Biochemist: The target is a bacterial protein containing a transcriptional coactivator p15 (PC4) C-terminal domain.

Target sequence: MRFEFERSATEKLVIEDTEYKGRELVTLRIYFLADNEEWLPTKKGVTFKREQLEEVLAALTKIKNGG

Starting nanobody, numbered sequentially along the chain: QVQLVESGGGLVQAGGSLRLSCAASGRTDSVFAYGWFRQAQGKEREFVATIVVINGRTYYTNSVKGRFTISRDDATNTVYLQMNSLKPEDTAIYYCAALPDGSDTPVDGISDDDYWGQGTQVTVSS

Predicted structure:
Amino acid sequence: MRFEFERSATEKLVIEDTEYKGRELVTLRIYFLADNEEWLPTKKGVTFKREQLEEVLAALTKIKNGG
Amino acid sequence: QVQLVESGGGLVQAGGSLRLSCAASGRTDSVFAYGWFRQAQGKEREFVATIVVINGRTYYTNSVKGRFTISRDDATNTVYLQMNSLKPEDTAIYYCAALPDGSDTPVDGISDDDYWGQGTQVTVSS
């Protein structure tokens, strides 16, 4: 699954899941629009294990509600 | 630290093929992507191809699309560049790169945090 959020005309935040070495991972990463109109990942991102997802969601919920 | 050792360069006729290898070792768990860059005589080092470790996605500069293929063997942590239909303009020193997280640069860019091999010469004769 892949979700994209525009940050500017040339940057987007991408949230996606993947599997690597038998582990399920979730990645948040900035992508940049290159001159050839291809979206490239930047080296600015974070990857965490899917089992941490409940903790991440709980933290984000607290932030949304003013915490 | 990440150590990178390239091999497989050489002299080849136009239209020929070469396969470059890059053995990666050391603290590779933080590497987001591996890539190949090249530097022709009198030019700046330029992007050729990258591969993202966790999802295997690849990116190429336009002049090599359809001719070059980057791949990675996860078990041996070895990165390859298969170069087909070589042209004289492909002549350059080819560098393997390890691209850790931390900079704002895209995978086709260079940052101070990147790790480099010693380079391997590829010469394509007409």

Structural biologist: The structures and binding outcomes here are all computed predictions rather than measurements.

Biochemist: The first step is Y59K+D114Y. What do those residues touch?

Structural biologist: The binder's Tyr59, in CDR2, rests against the target's Leu40 and Pro41, while Asp114 in CDR3 forms a salt bridge with the target's Lys43. The double mutant is predicted to bind far worse, with no reliable docked arrangement. Losing either the aromatic packing or the charge pair could explain that.

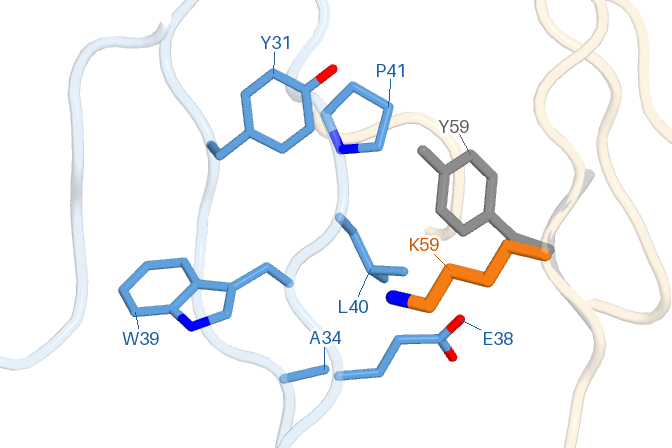
Y59K laid onto the earlier design's pose near the target's Leu40 and Pro41, with the old side chain gray, the new one orange and target residues blue. In every panel, a dashed line is a polar contact in that particular model; the text counts only contacts that most of the models share.

Biochemist: What about T105K in CDR3?

Structural biologist: Thr105 hydrogen-bonds to the target's Lys43 both backbone to backbone and through a second bond. The mutation is computed to be favorable, giving us a new lead. Lys105 keeps only the backbone bond, but the binder's Ser111 now bonds to Lys43, and its Ile54 loses touch with the target's Leu25. The loop may settle better with Ser111 as the partner.

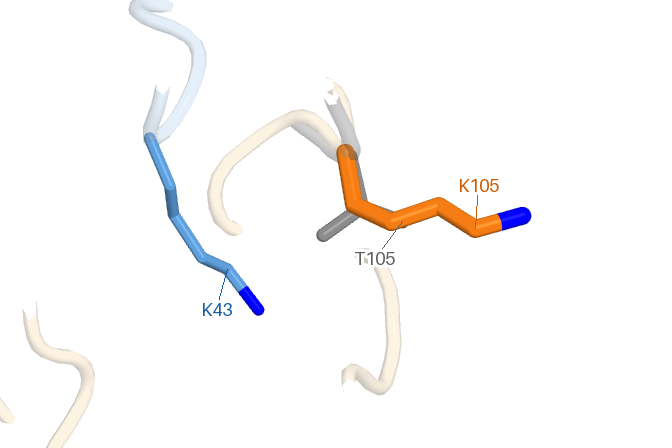
T105K beside the target's Lys43.

Biochemist: With Lys105 in place, how does G102V fare?

Structural biologist: Gly102 in CDR3 pairs its backbone with that of the target's Lys43. The valine variant is expected to be a much weaker binder, and the model cannot place it with confidence. A branched side chain may crowd this close approach or disfavor a bend that glycine allows.

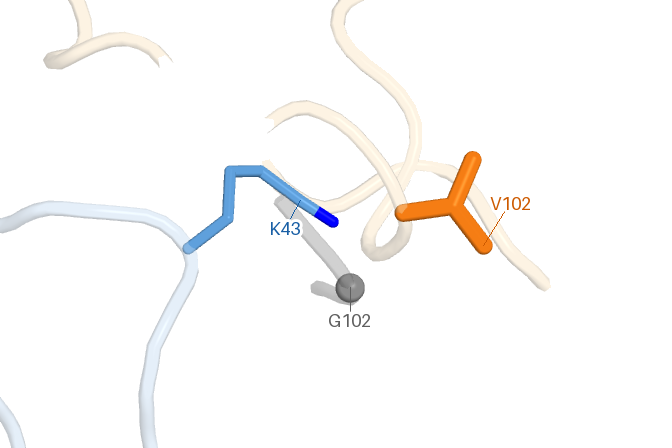
G102V next to the target's Lys43.

Biochemist: And G109E, further along the loop?

Structural biologist: Gly109 makes a hydrogen bond from its backbone to the target's Lys43. Glutamate is predicted to be harmless, with no real gain, so the current lead stays. The bond survives, and the binder's Ile54 regains the target's Leu25. This position seems to have room for a side chain.

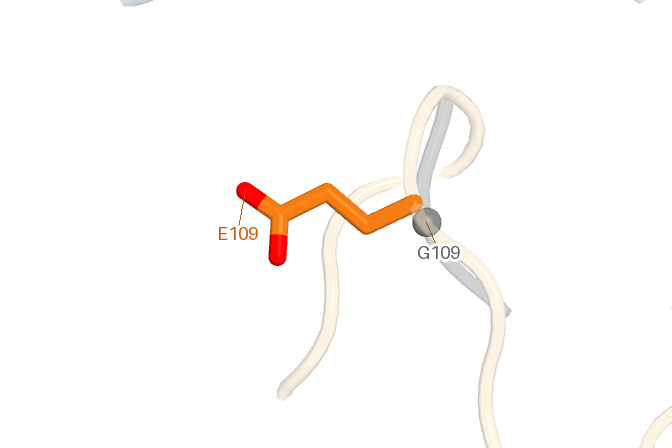
G109E, with no target residue near enough to be drawn.

Biochemist: What happens with S111D?

Structural biologist: Ser111 is the CDR3 residue that picked up a hydrogen bond to the target's Lys43. Aspartate is computed to be strongly unfavorable, leaving no dependable pose. An acid beside a lysine sounds attractive, but the loop already carries several aspartates, and another might repel them or upset the local geometry.

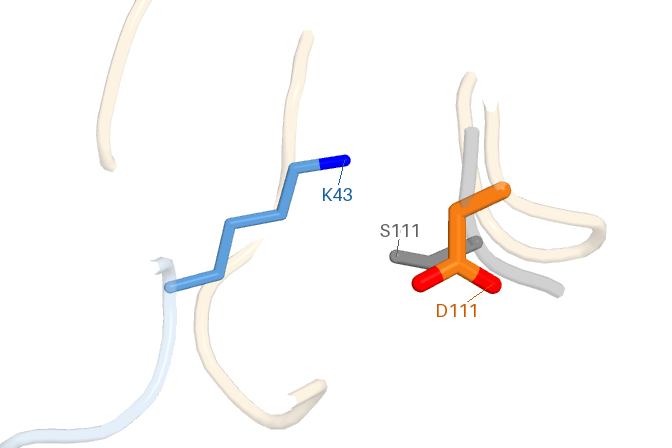
S111D near the target's Lys43.

Biochemist: Next is D108S, also in CDR3.

Structural biologist: Asp108 lies against the target's Leu40. With serine the design is predicted to bind better, and it becomes the current lead. Ser108 only grazes Leu40, so added contact is not the explanation. Removing a charge from beside a hydrophobic side chain may reduce the cost of shedding water.

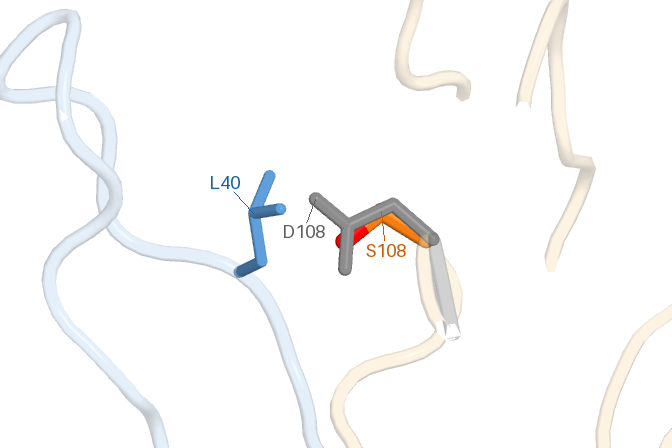
D108S beside the target's Leu40.

Biochemist: On that background, what does F32V+D114L do?

Structural biologist: The binder's Phe32, in CDR1, sits against the target's Arg29 and Pro41, and Asp114 pairs with the target's Lys43. This variant is a far poorer predicted binder, without a credible docking. Valine probably cannot cover the ring's surface, and leucine cannot form a salt bridge, but I can't divide the blame.

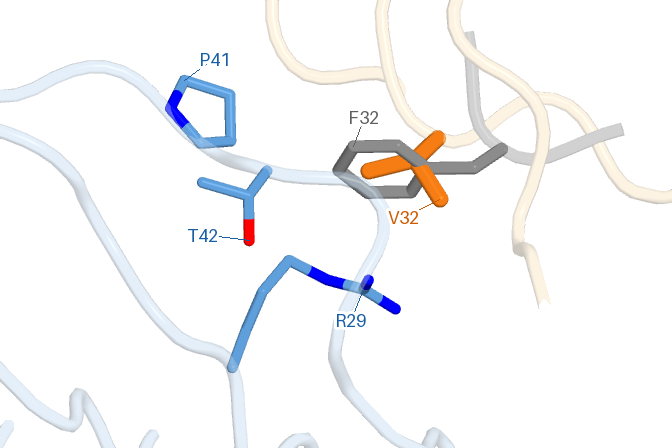
F32V with the target's Arg29, Pro41 and Thr42.

Biochemist: How about S103L?

Structural biologist: Ser103 in CDR3 shares a backbone hydrogen bond with the target's Lys44. Leucine is predicted to be very harmful, and the binder's placement becomes uncertain. It could make the same bond in principle, so its bulk or greasiness may be what this polar stretch resists.

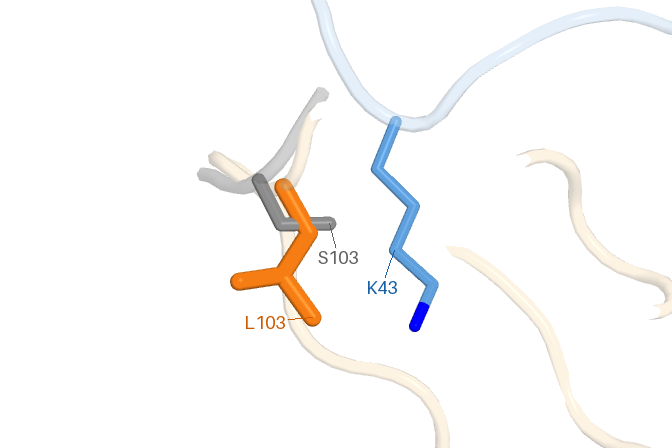
S103L near the target's Lys43.

Biochemist: Back at position 102, what about G102S?

Structural biologist: The glycine there supplies a main-chain bond to the target's Lys43. Serine, too, is expected to give a much weaker binder, with no trustworthy pose. Since it is small and polar, valine's branching cannot be the whole story. The site may require glycine's flexibility or its lack of a side chain.

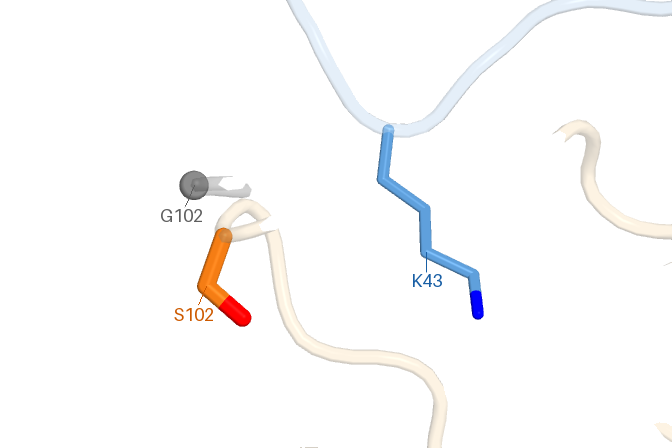
G102S next to the target's Lys43.

Biochemist: Then comes K105T+S111G.

Structural biologist: Lys105 has its backbone bond to the target's Lys43, and Ser111 hydrogen-bonds to the same residue. The pair is computed to be unfavorable. Thr105 recovers its second bond, while Gly111 hardly reaches Lys43. That fits a useful role for Ser111, although undoing the earlier gain at 105 could account for the drop.

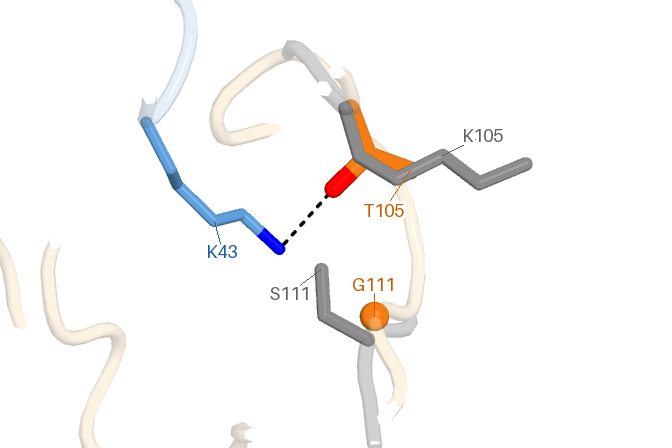
K105T+S111G around the target's Lys43.

Biochemist: And K105T+V107I?

Structural biologist: Alongside Lys105's bond to the target's Lys43, this involves Val107 in CDR3, which rests on the target's Pro41 and bonds to its backbone. The variant is predicted to bind worse than the current lead. Ile107 keeps both contacts and Thr105 regains its second bond, but Ser111 lets go of Lys43. Threonine and Ser111 may compete for that lysine, so isoleucine is not necessarily at fault.

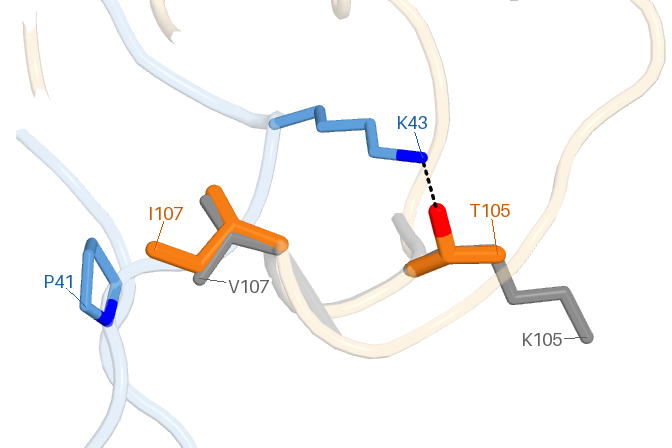
K105T+V107I with the target's Pro41 and Lys43.

Biochemist: Over in CDR2, what does I54K do?

Structural biologist: In the current lead, Ile54 nestles among the target's Thr18, Tyr20 and Leu25. Lysine makes it a much poorer predicted binder, with no convincing bound arrangement. The likely cost is putting a charge into a largely nonpolar patch on the target's strands.

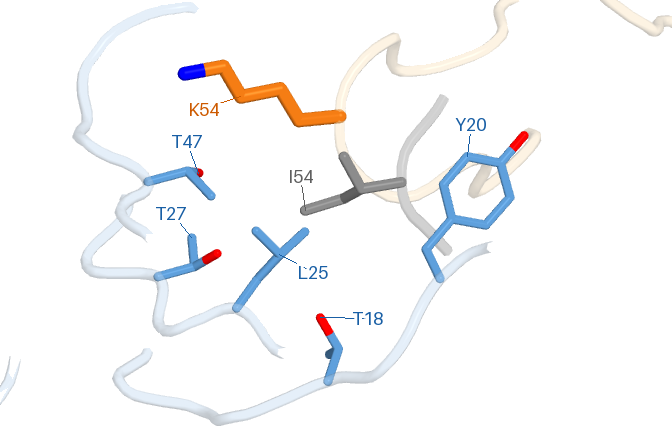
I54K among the target's Thr18, Tyr20, Leu25, Thr27 and Thr47.

Biochemist: What about G109E now that Ser108 is its neighbor?

Structural biologist: Gly109 still bonds through its backbone to the target's Lys43. The mutation is again computed to be neutral and is not kept. Glu109 preserves that bond without adding a salt bridge, which may be why little changes.

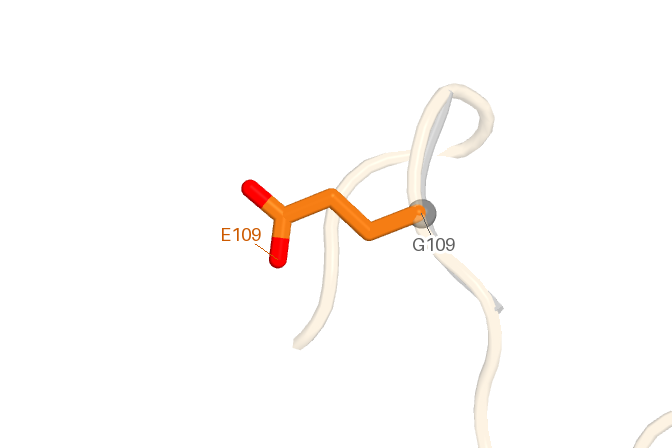
G109E, with no target residue within drawing range.

Biochemist: And I110P, next door?

Structural biologist: Ile110 in CDR3 only brushes the target's Lys43. The proline variant is predicted to bind about as well as the current lead, which stays. Pro110 is just as peripheral, and the loop apparently accommodates its restricted backbone.

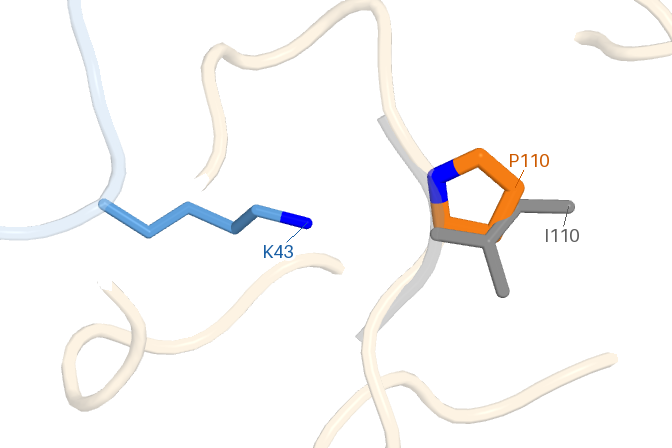
I110P near the target's Lys43.

Biochemist: What if they are combined as G109E+I110P?

Structural biologist: Gly109 has the backbone bond to the target's Lys43, and Ile110 skims that residue. Together the mutations are predicted to be helpful, and this becomes the current lead. Both contacts are unchanged, while the binder's Pro106 comes away from the target's Leu40, so the contacts don't explain the gain. Replacing glycine and adding proline might jointly stiffen the loop in a suitable shape.

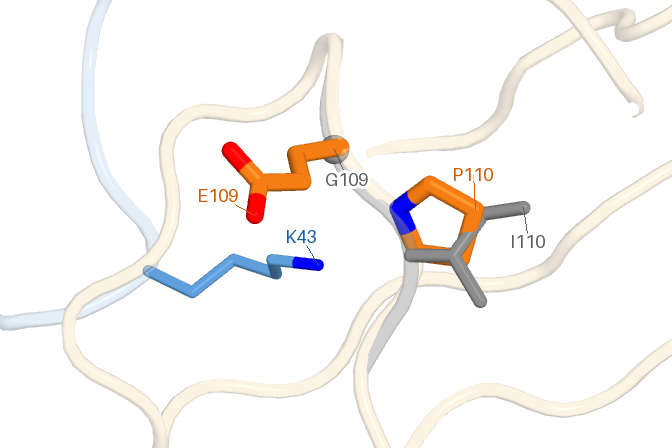
G109E+I110P beside the target's Lys43.

Biochemist: From there, how does L99F+D104Q fare?

Structural biologist: Both are in CDR3, where Leu99 now scarcely meets the target's Lys43 and Asp104 lightly touches its Thr42 and Lys44. The pair is computed to be highly unfavorable. Yet contacts grow: Phe99 presses on Lys43, as do the binder's Phe32 and Ser103, and Gln104 lies against Lys44. Crowding around Lys43 or losing an acid near Lys44 could be responsible.

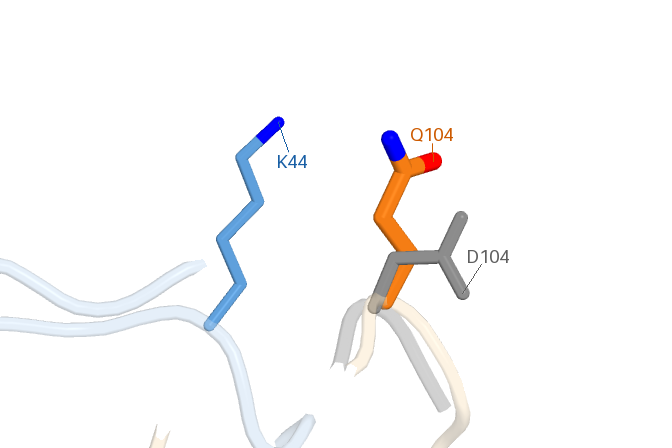
The D104Q mutation beside the target's Lys44.

Biochemist: What about L99P alone?

Structural biologist: Leu99 has just that glancing contact with the target's Lys43. With proline the design is expected to be a far weaker binder, and no well-defined pose emerges. So small a contact hardly explains it. Leucine may instead support the base of CDR3, which proline could distort.

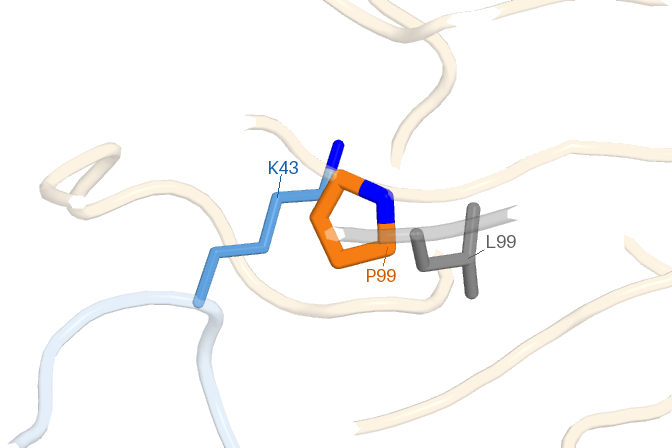
L99P near the target's Lys43.

Biochemist: And G102L?

Structural biologist: Gly102 still pairs with the backbone of the target's Lys43. Leucine is predicted to bind much worse, again without a reliable pose. As valine, serine and leucine all behave this way, the loop probably needs glycine to fit here.

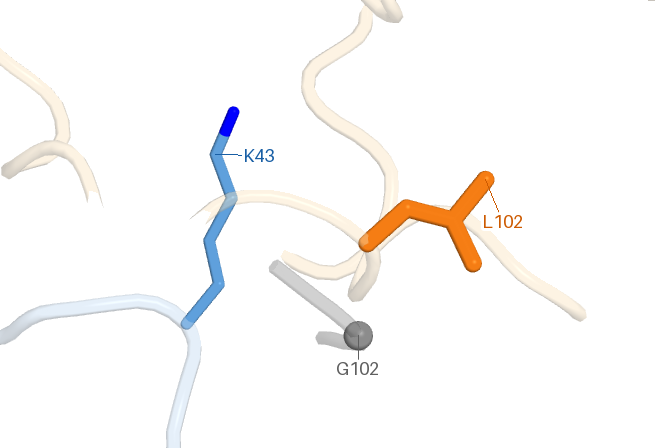
G102L next to the target's Lys43.

Biochemist: Which design comes out best overall?

Structural biologist: The one carrying T105K+D108S+G109E+I110P, all in CDR3. It is predicted to bind far better than the starting nanobody, though the modelled interface is only moderately confident.

Its sequence is: QVQLVESGGGLVQAGGSLRLSCAASGRTDSVFAYGWFRQAQGKEREFVATIVVINGRTYYTNSVKGRFTISRDDATNTVYLQMNSLKPEDTAIYYCAALPDGSDKPVSEPSDDDYWGQGTQVTVSS

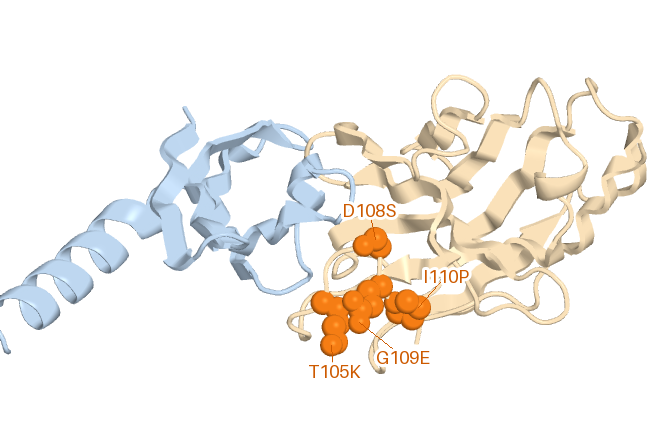
The whole final complex, with the target pale blue, the binder pale orange and the side chains that differ from the start as orange spheres.

Biochemist: So what does this target want from a binder?

Structural biologist: The predictions favor a CDR3 that follows the target's backbone from Pro41 to Lys44, bonding through the binder's Gly102, Ser103, Lys105 and Val107. The target's Lys43 is the hub, also engaging Ser111, Asp114 and the backbone of Glu109. The preferred choices are glycine at 102, serine at 103 and 111, lysine over threonine at 105, a small neutral residue at 108, and glutamate with proline at 109 and 110.

Around that loop, the models favor a hydrophobic Ile54 against the target's Thr18, Tyr20 and Leu25. They also retain the binder's aromatic Phe32 and Tyr59 on the target's Pro41, and the Asp114 salt bridge, although those three are only changed in pairs. Untested salt bridges link the binder's Asp101, Lys65 and Asp74 to the target's Arg29, Glu38 and Lys21, respectively.

The predictions argue against side chains at 102, bulk at 103, proline at 99, a positive charge at 54 and an acid at 111. Extra contact with the target's lysines does not by itself improve predicted binding, and the loop's shape appears to matter at least as much.